Mutating a minibinder against single-stranded DNA-binding protein

The target was single-stranded DNA-binding protein from the Bacteroidota/Chlorobiota group.

Target sequence: MAGLNKVILIGHIGKDPETYIFENGNKKISFSLATTESYRDKDKNEWIEQTEWHNIAGYRYLAEKNFAKGDLVYVEGKIKTRKYTDKDQNERYITEIIADKINILARRNAEGSSYSNTSQPAASRPAQQNPQPEQPDVQEAGAPDDDLPF

Starting binder sequence: GSSPYYYVVRFPGKKGEPDVTFYVNANEYFKNGENSEISRKILRLLVESAKEDLPNYTDEELEREFKEAFREAQQ

Folding the sequences together gives this model.
Amino acid sequence: MAGLNKVILIGHIGKDPETYIFENGNKKISFSLATTESYRDKDKNEWIEQTEWHNIAGYRYLAEKNFAKGDLVYVEGKIKTRKYTDKDQNERYITEIIADKINILARRNAEGSSYSNTSQPAASRPAQQNPQPEQPDVQEAGAPDDDLPF
Amino acid sequence: GSSPYYYVVRFPGKKGEPDVTFYVNANEYFKNGENSEISRKILRLLVESAKEDLPNYTDEELEREFKEAFREAQQ
Repeated sequence: MAGLNKVILIGHIGKDPETYIFENGNKKISFSLATTESYRDKDKNEWIEQTEWHNIAGYRYLAEKNFAKGDLVYVEGKIKTRKYTDKDQNERYITEIIADKINILARRNAEGSSYSNTSQPAASRPAQQNPQPEQPDVQEAGAPDDDLPF
Repeated sequence: GSSPYYYVVRFPGKKGEPDVTFYVNANEYFKNGENSEISRKILRLLVESAKEDLPNYTDEELEREFKEAFREAQQ
């Protein structure tokens, strides 16, 4: 009996996705996804927010979709950990979600929104924190070396 | 402890099938209101996903379990 490896994440795309095309014409899209949890500290009676960053990889028809920074998406897939060599020649491990489904729940700059025809400033992007530097830098690691989904 | 708060929705396996566990960030489900288009779409996507792994559950059973787990986590 095979085990189950299924992950579901709902969150906002952190930076514009990167697209790579393999020699055989297959495509890959990579992006970071921010999920924010809120929970109540009953001792302090305060709400606490925590943000987690996830590395999403999508292949084939998923890589042809137009995902953008700040979009709210539903991602379903499987978790996989792989090795790569960073810029300093160190071996590193990265945990990725290999997406089977990605659905856009809301775009940051929604078409047909009552605000879409006004002077909406570019600063209406998701909450203005610098990207958290301690997440693995999938975008800085360059193209994946050996990266086929099961 | 754990910093991230995930909604863990566990479905007991039926007829000797293995248990299935979903790890779901559901903050967006509550942020938009349960009757919003976004929240209804989230729930529909979750039910469709669960049916792939739990064919012996009905849509109503799956929907109820997700809603119950999300409600429990709001306490």

All structures and outcomes here were computed predictions, and none was tested experimentally.

1. The first mutant was V20→A, in the binder's second strand, where valine only grazed target L4. It was predicted to boost binding greatly over the starting design and became the baseline. Alanine also just brushed L4, but new backbone hydrogen bonds joined binder D19 to target L4, and binder T21 to target L4 and K6. The benefit probably came from this strand pairing, although the contacts did not show why alanine encouraged it.

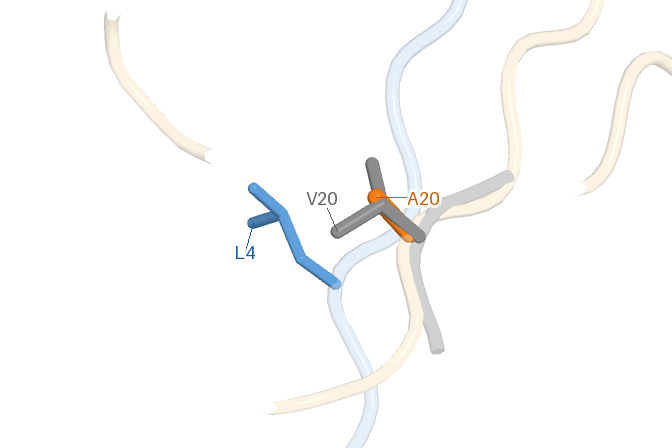
V20→A beside target L4, with the old binder overlaid on the new pose, the old side chain gray, the new one orange and the target blue. Throughout, dashed lines are the polar contacts of just the one model drawn; the text counts only contacts that most of the models share.

2. P4→S + R40→K + D53→E changed two binder residues without lasting target contacts, plus D53 in the second helix, which lay against target L4 and formed a salt bridge with target K6. The combination was predicted to diminish binding and was dropped. Glutamate kept both contacts, but hydrogen bonds from binder N25 to the target I10 backbone and from the binder S49 backbone to K6 disappeared. The longer acid may have nudged its neighbors, though no mutation was isolated.

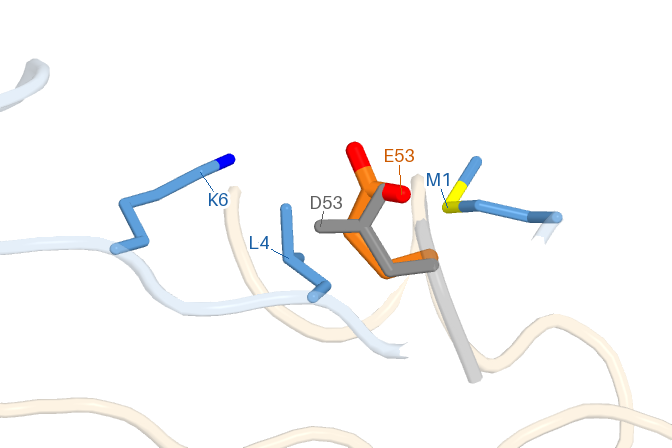
D53→E with target M1, L4 and K6.

3. F11→P + D53→E paired the same swap beside target L4 and K6 with a change in the binder's first strand, where F11 had no regular partner on the target. The prediction was severely damaging, so the baseline stood. E53 retained the aspartate's contacts, but the binder moved, and its D19 and T21 lost their backbone pairing. Proline lacks an amide hydrogen and suits strands poorly, so it plausibly distorted the binder's own sheet.

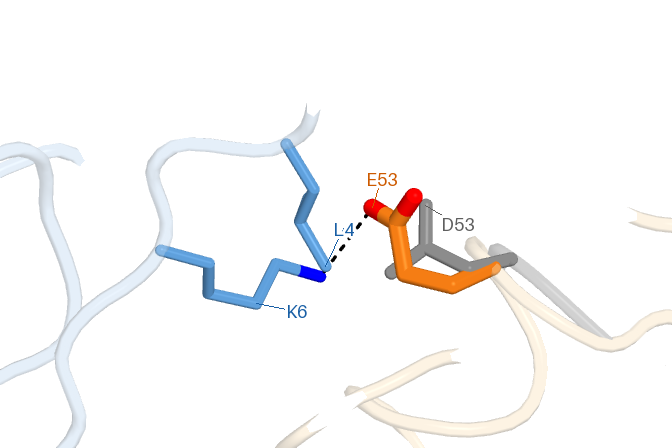
D53→E near target L4 and K6, with the old binder superimposed on the new pose.

4. N25→F replaced a second-strand asparagine that hydrogen-bonded to the backbone of target I10 and rested against target T35. Predicted binding diminished sharply, and the mutant was discarded. F25 made backbone bonds with target I8 and I10 and touched L9, T35 and H54, yet binder D19 lost its bond to target L4 and binder Y23 left target V7. Fitting in the bulky ring probably disturbed the rest of the strand, outweighing the local gains.

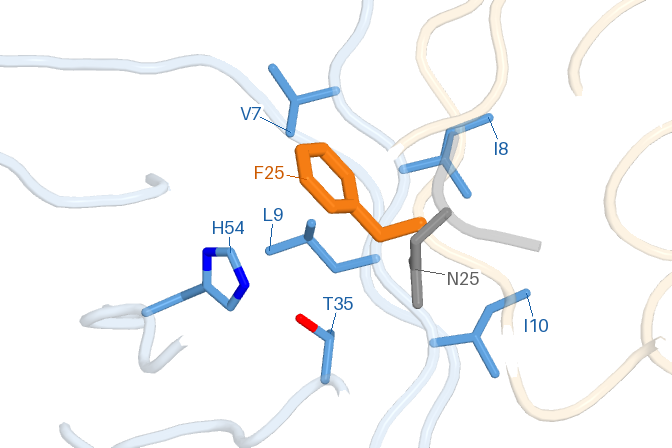
N25→F among target V7, I8, L9, I10, T35 and H54.

5. D53→Y put an aromatic ring in place of the aspartate that touched target L4 and paired with the charge of target K6. This was predicted to be highly damaging and was not kept. Tyrosine lay against both residues and hydrogen-bonded to K6, but could not form a salt bridge. Binder S49 and E52 also lost their bonds to K6, suggesting that one large neutral residue had disrupted the polar network around that lysine.

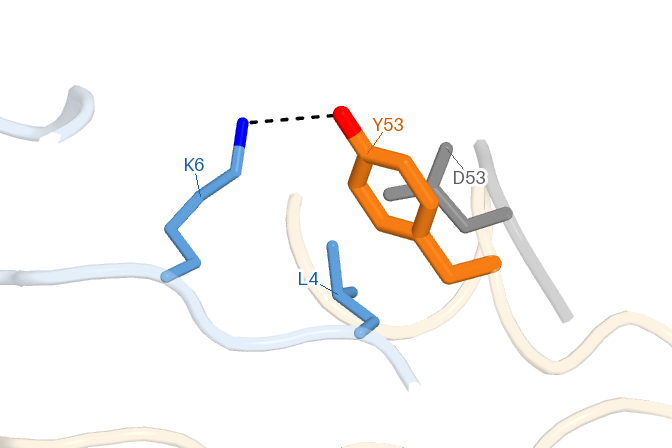
D53→Y next to target L4 and K6.

6. In F30→L + E52→K, binder F30 in the first helix had no persistent target contact, while E52 in the second formed salt bridges with target K6 and K101 and sat near the like charge of target E76. The pair was predicted to be tolerated, with no gain, and the baseline stayed. Neither new residue engaged the target, but binder E48 picked up a salt bridge to K101. That replacement, along with less repulsion from E76, may have offset the losses.

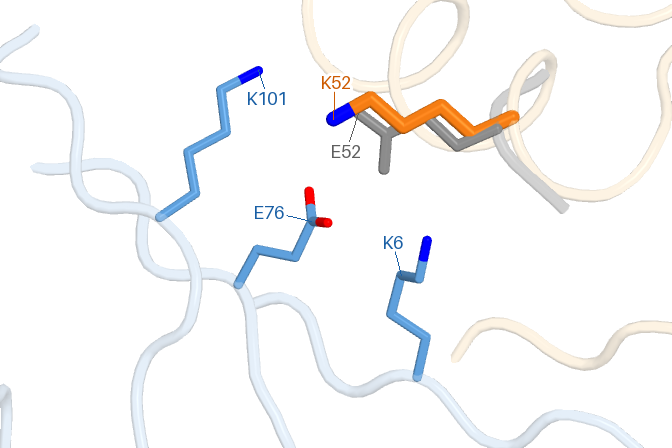
E52→K with target K6, E76 and K101.

7. D19→P + T21→S + S49→D altered the two binder residues whose backbones paired with target L4 and K6, and a second-helix serine that hydrogen-bonded to target K6 and E76. Predicted binding was essentially unchanged, and the mutations were not adopted. P19 and S21 gave up the pairing, while D49 hydrogen-bonded to target Y74 and formed a salt bridge with K101, despite lying near acidic E76. Gains on the helix may have balanced losses on the strand.

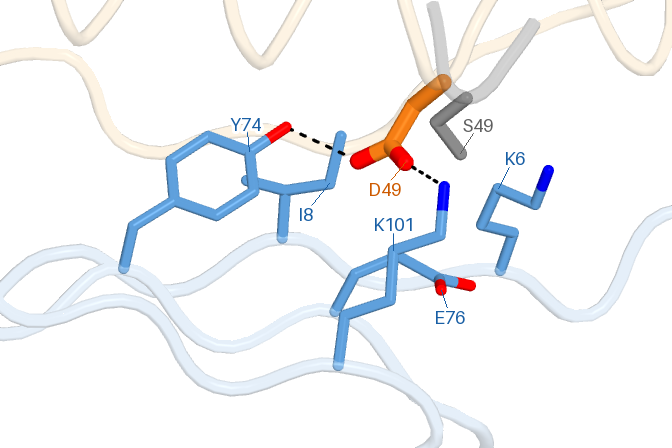
S49→D amid target K6, I8, Y74, E76 and K101.

8. S2→L + E37→P changed one residue in the binder's N-terminal loop and one in its second helix, neither in sustained contact with the target. This mutant was predicted to be advantageous and became the baseline, with A20 retained. The new residues made no lasting target contacts either, although binder K41 gained a hydrogen bond to the backbone of target I104. Proline might have steadied the early part of the helix, but the contacts left the gain largely unexplained.

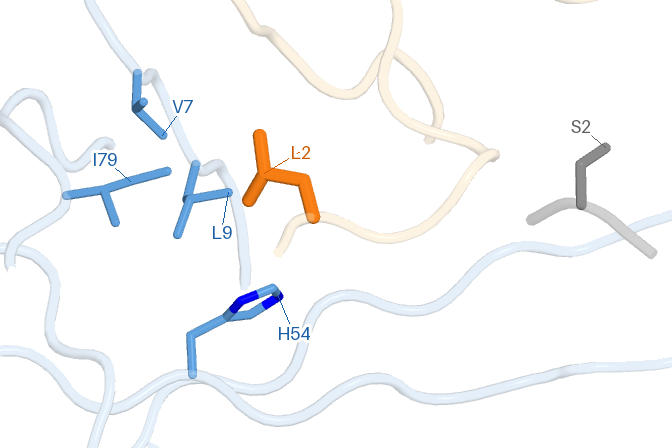
S2→L with target V7, L9, H54 and I79, the old binder overlaid on the new pose.

9. E52→I removed the binder glutamate that bridged to target K6 and K101. It was predicted to diminish binding greatly and was set aside. Isoleucine found no stable partner, and binder E48 again took over at K101, but binder D19 and T21 lost their backbone bonds to target L4 and K6. Since mutant 6 had tolerated lysine here, lost charge seemed an insufficient explanation. A hydrophobic, beta-branched residue may have unsettled the helix and, indirectly, the strand.

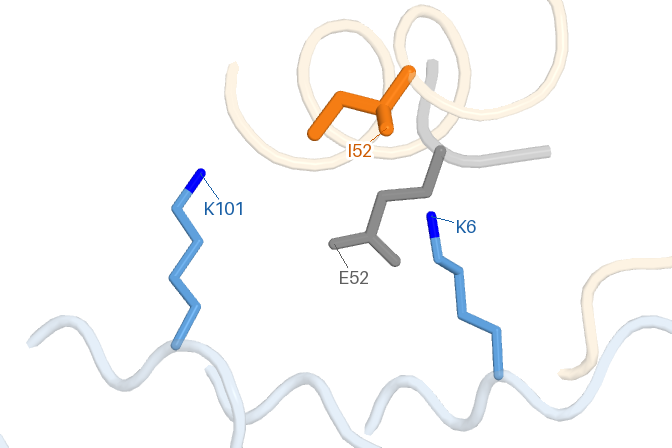
E52→I with target K6 and K101.

10. L45→P + E52→D changed two second-helix residues: the leucine nestled against target Y74 and N103, and the glutamate paired with target K6 and K101. The result was predicted to be very damaging, and the baseline held. The binder could not be placed reliably, so no new contacts could be read. A proline within the helix probably broke its backbone hydrogen bonding while removing a hydrophobic contact, though the shorter acid may have contributed.

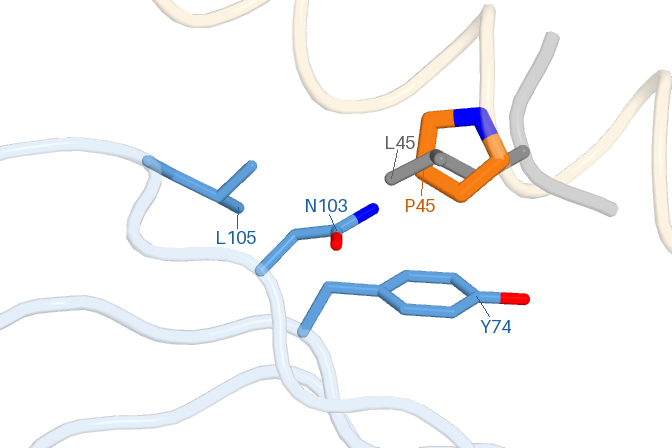
L45→P with target Y74, N103 and L105.

11. S3→H + V24→L involved a binder loop serine touching the target's own E52 and a second-strand valine lying against target I8. Both were predicted to be tolerated together, with no clear benefit, and neither was carried forward. Histidine and leucine kept those same partners. Position 24 apparently had room for a somewhat larger aliphatic side chain, but the extra carbon reached nothing new.

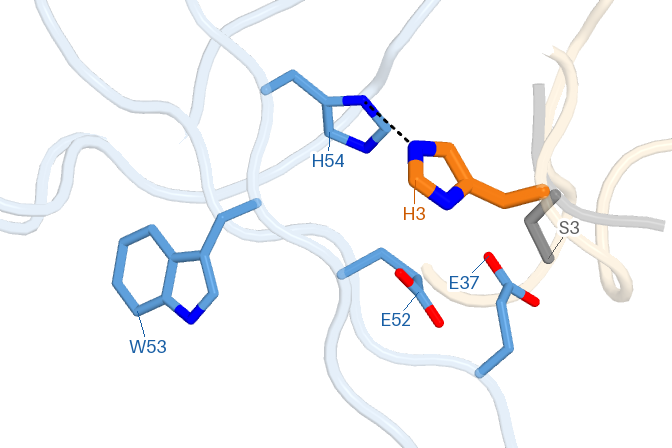
S3→H with target E37, E52, W53 and H54.

12. L2→F + E28→D + E52→D enlarged a binder residue with no regular target contact and shortened two acids. Binder E28, in the first helix, had rested on target I10 and L72, while E52 bridged to target K6 and K101. Predicted binding fell steeply, and the mutant was rejected. The binder repositioned, with F2 touching target I79 and D52 unpaired. D28 hydrogen-bonded to the backbone of target S38 but sat against acidic target E37. Aspartate may have been too short to do glutamate's job at either site.

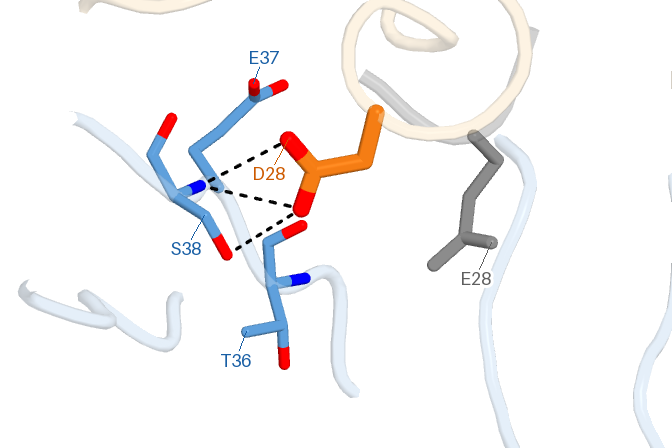
E28→D by target T36, E37 and S38, with the old binder superimposed on the new pose.

13. E28→H + L46→F + E52→D changed the binder glutamate on target I10 and L72, a second-helix leucine against target I8 and Y74, and the glutamate serving target K6 and K101. The trio was predicted to be severely damaging, leaving the baseline in place. No dependable binding arrangement emerged. Phenylalanine could have crowded the hydrophobic center of the interface, but its effect could not be separated from the other two.

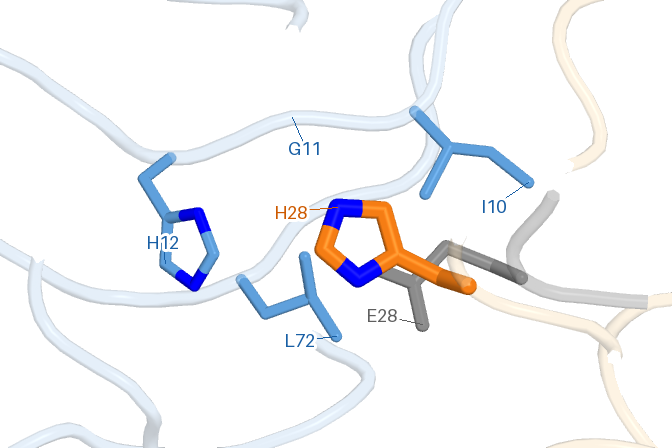
E28→H with target I10, G11, H12 and L72.

14. Next came T21→S + E28→D + K41→E. Binder T21 had paired with the backbone of target L4 and K6, and E28 had covered target I10 and L72. K41, in the binder's second helix, touched target L105 and bonded to the I104 backbone. Binding was predicted to diminish greatly, so none was kept. In a displaced binder, S21 and D19 lost their pairing, D28 merely skimmed target T36 and E37, and E41 stayed on L105. As in mutant 12, D28 had left the hydrophobic patch, hinting that glutamate's extra methylene mattered.

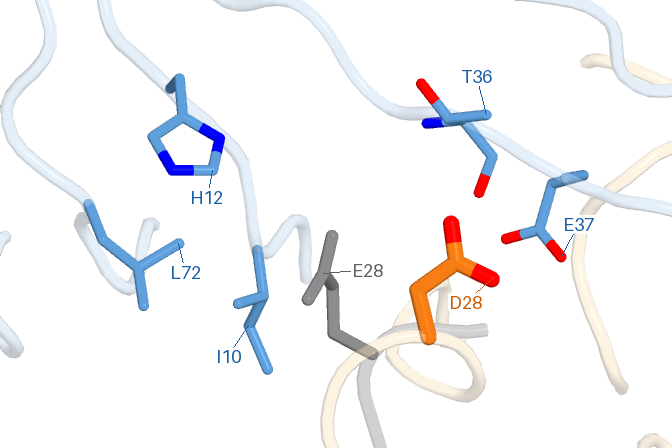
E28→D with target I10, H12, T36, E37 and L72.

15. Y6→F + I38→M + S49→N changed a binder loop tyrosine that touched target L9 and hydrogen-bonded to T35 and H54, a second-helix isoleucine against target L72 and L105, and the serine bonded to target K6 and E76. The set was predicted to boost binding and became the baseline. F6 settled on target V7 and L9, and M38 kept the isoleucine's partners. N49 hydrogen-bonded to target Y74 and N103, with a further backbone-mediated bond to K101, while binder L45 now reached target L105. Asparagine's longer reach and snugger hydrophobic packing may both have helped, but no single mutation could be credited.

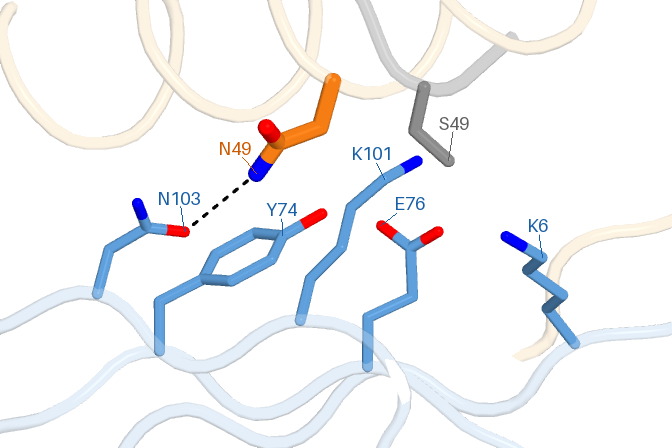
S49→N among target K6, Y74, E76, K101 and N103.

16. K41→E, alone this time, reversed the charge of a binder lysine that lay along target L105 and hydrogen-bonded to its backbone. The mutation was predicted to be neutral, and the baseline was retained. Glutamate gave up L105 and touched target Y115 instead. The lysine's hydrogen bond therefore looked dispensable, which also made this swap a less likely cause of the decline in mutant 14.

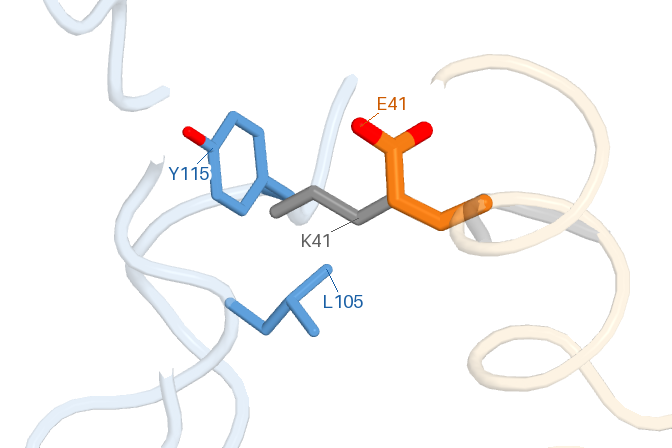
K41→E with target L105 and Y115, the old binder overlaid on the new pose.

17. A20→V + M38→I restored two starting residues, where alanine had touched target L4 and methionine target L72 and L105. The reversions were predicted to be tolerated without improvement and were not adopted. V20 still met L4 and the strand pairing survived, while I38 reached only L72 and binder N49 lost its backbone-mediated bond to target K101. Alanine's early advantage thus seemed to depend on context, perhaps because later mutations supported the same pairing.

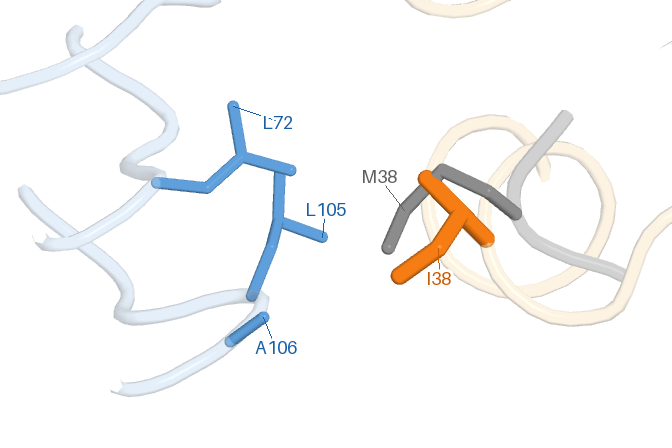
M38→I beside target L72, L105 and A106.

The best design overall was mutant 15, carrying S2→L + Y6→F + V20→A + E37→P + I38→M + S49→N. It was predicted to bind far better than the starting design, with a confidently modelled interface.

Final binder sequence: GLSPYFYVVRFPGKKGEPDATFYVNANEYFKNGENSPMSRKILRLLVENAKEDLPNYTDEELEREFKEAFREAQQ

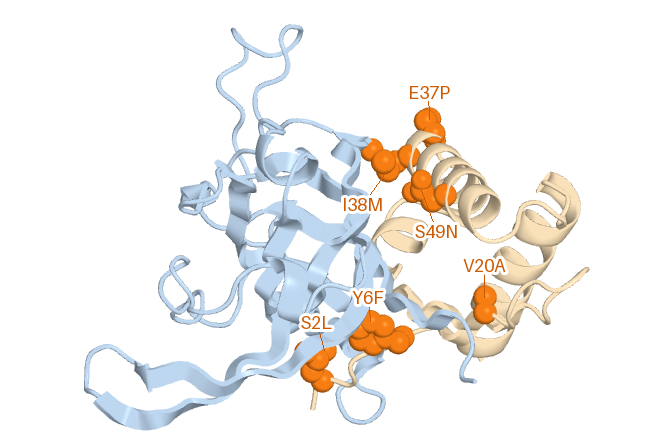
The final complex, with the target pale blue, the binder pale orange and side chains that differ from the start as orange spheres.

The predictions favored a binder that paired residues 19 to 25, backbone to backbone, with the target strand from L4 to I10. Along that binder stretch, alanine suited position 20, with valine acceptable in the later background, and position 24 took valine or leucine. Aromatic F22 and Y23 covered the target strand, and compact asparagine was strongly preferred over phenylalanine at 25. Losing pairing at the L4 end usually accompanied a large predicted decline, except in mutant 7, which gained contacts elsewhere.

Beside the strand, the predictions favored aliphatic side chains at binder 38, 42, 45 and 46 over the target surface formed by I8, I10, L72, Y74 and L105, with glutamate at binder 28 reaching I10 and L72. The polar patch around target K6 and K101 was best served by aspartate at binder 53 and a small hydrogen-bonding residue at 49, asparagine in the best design. Binder 52 accepted the long, charged glutamate or lysine, and binder 41 also took either charge.

The changes most clearly disfavored were phenylalanine at binder 25, isoleucine at 52 and tyrosine at 53, each predicted to be very damaging alone. Proline at 11 or 45, aspartate at 28 or 52, histidine at 28, phenylalanine at 46 and glutamate at 53 also looked worth avoiding, although they appeared only in combinations.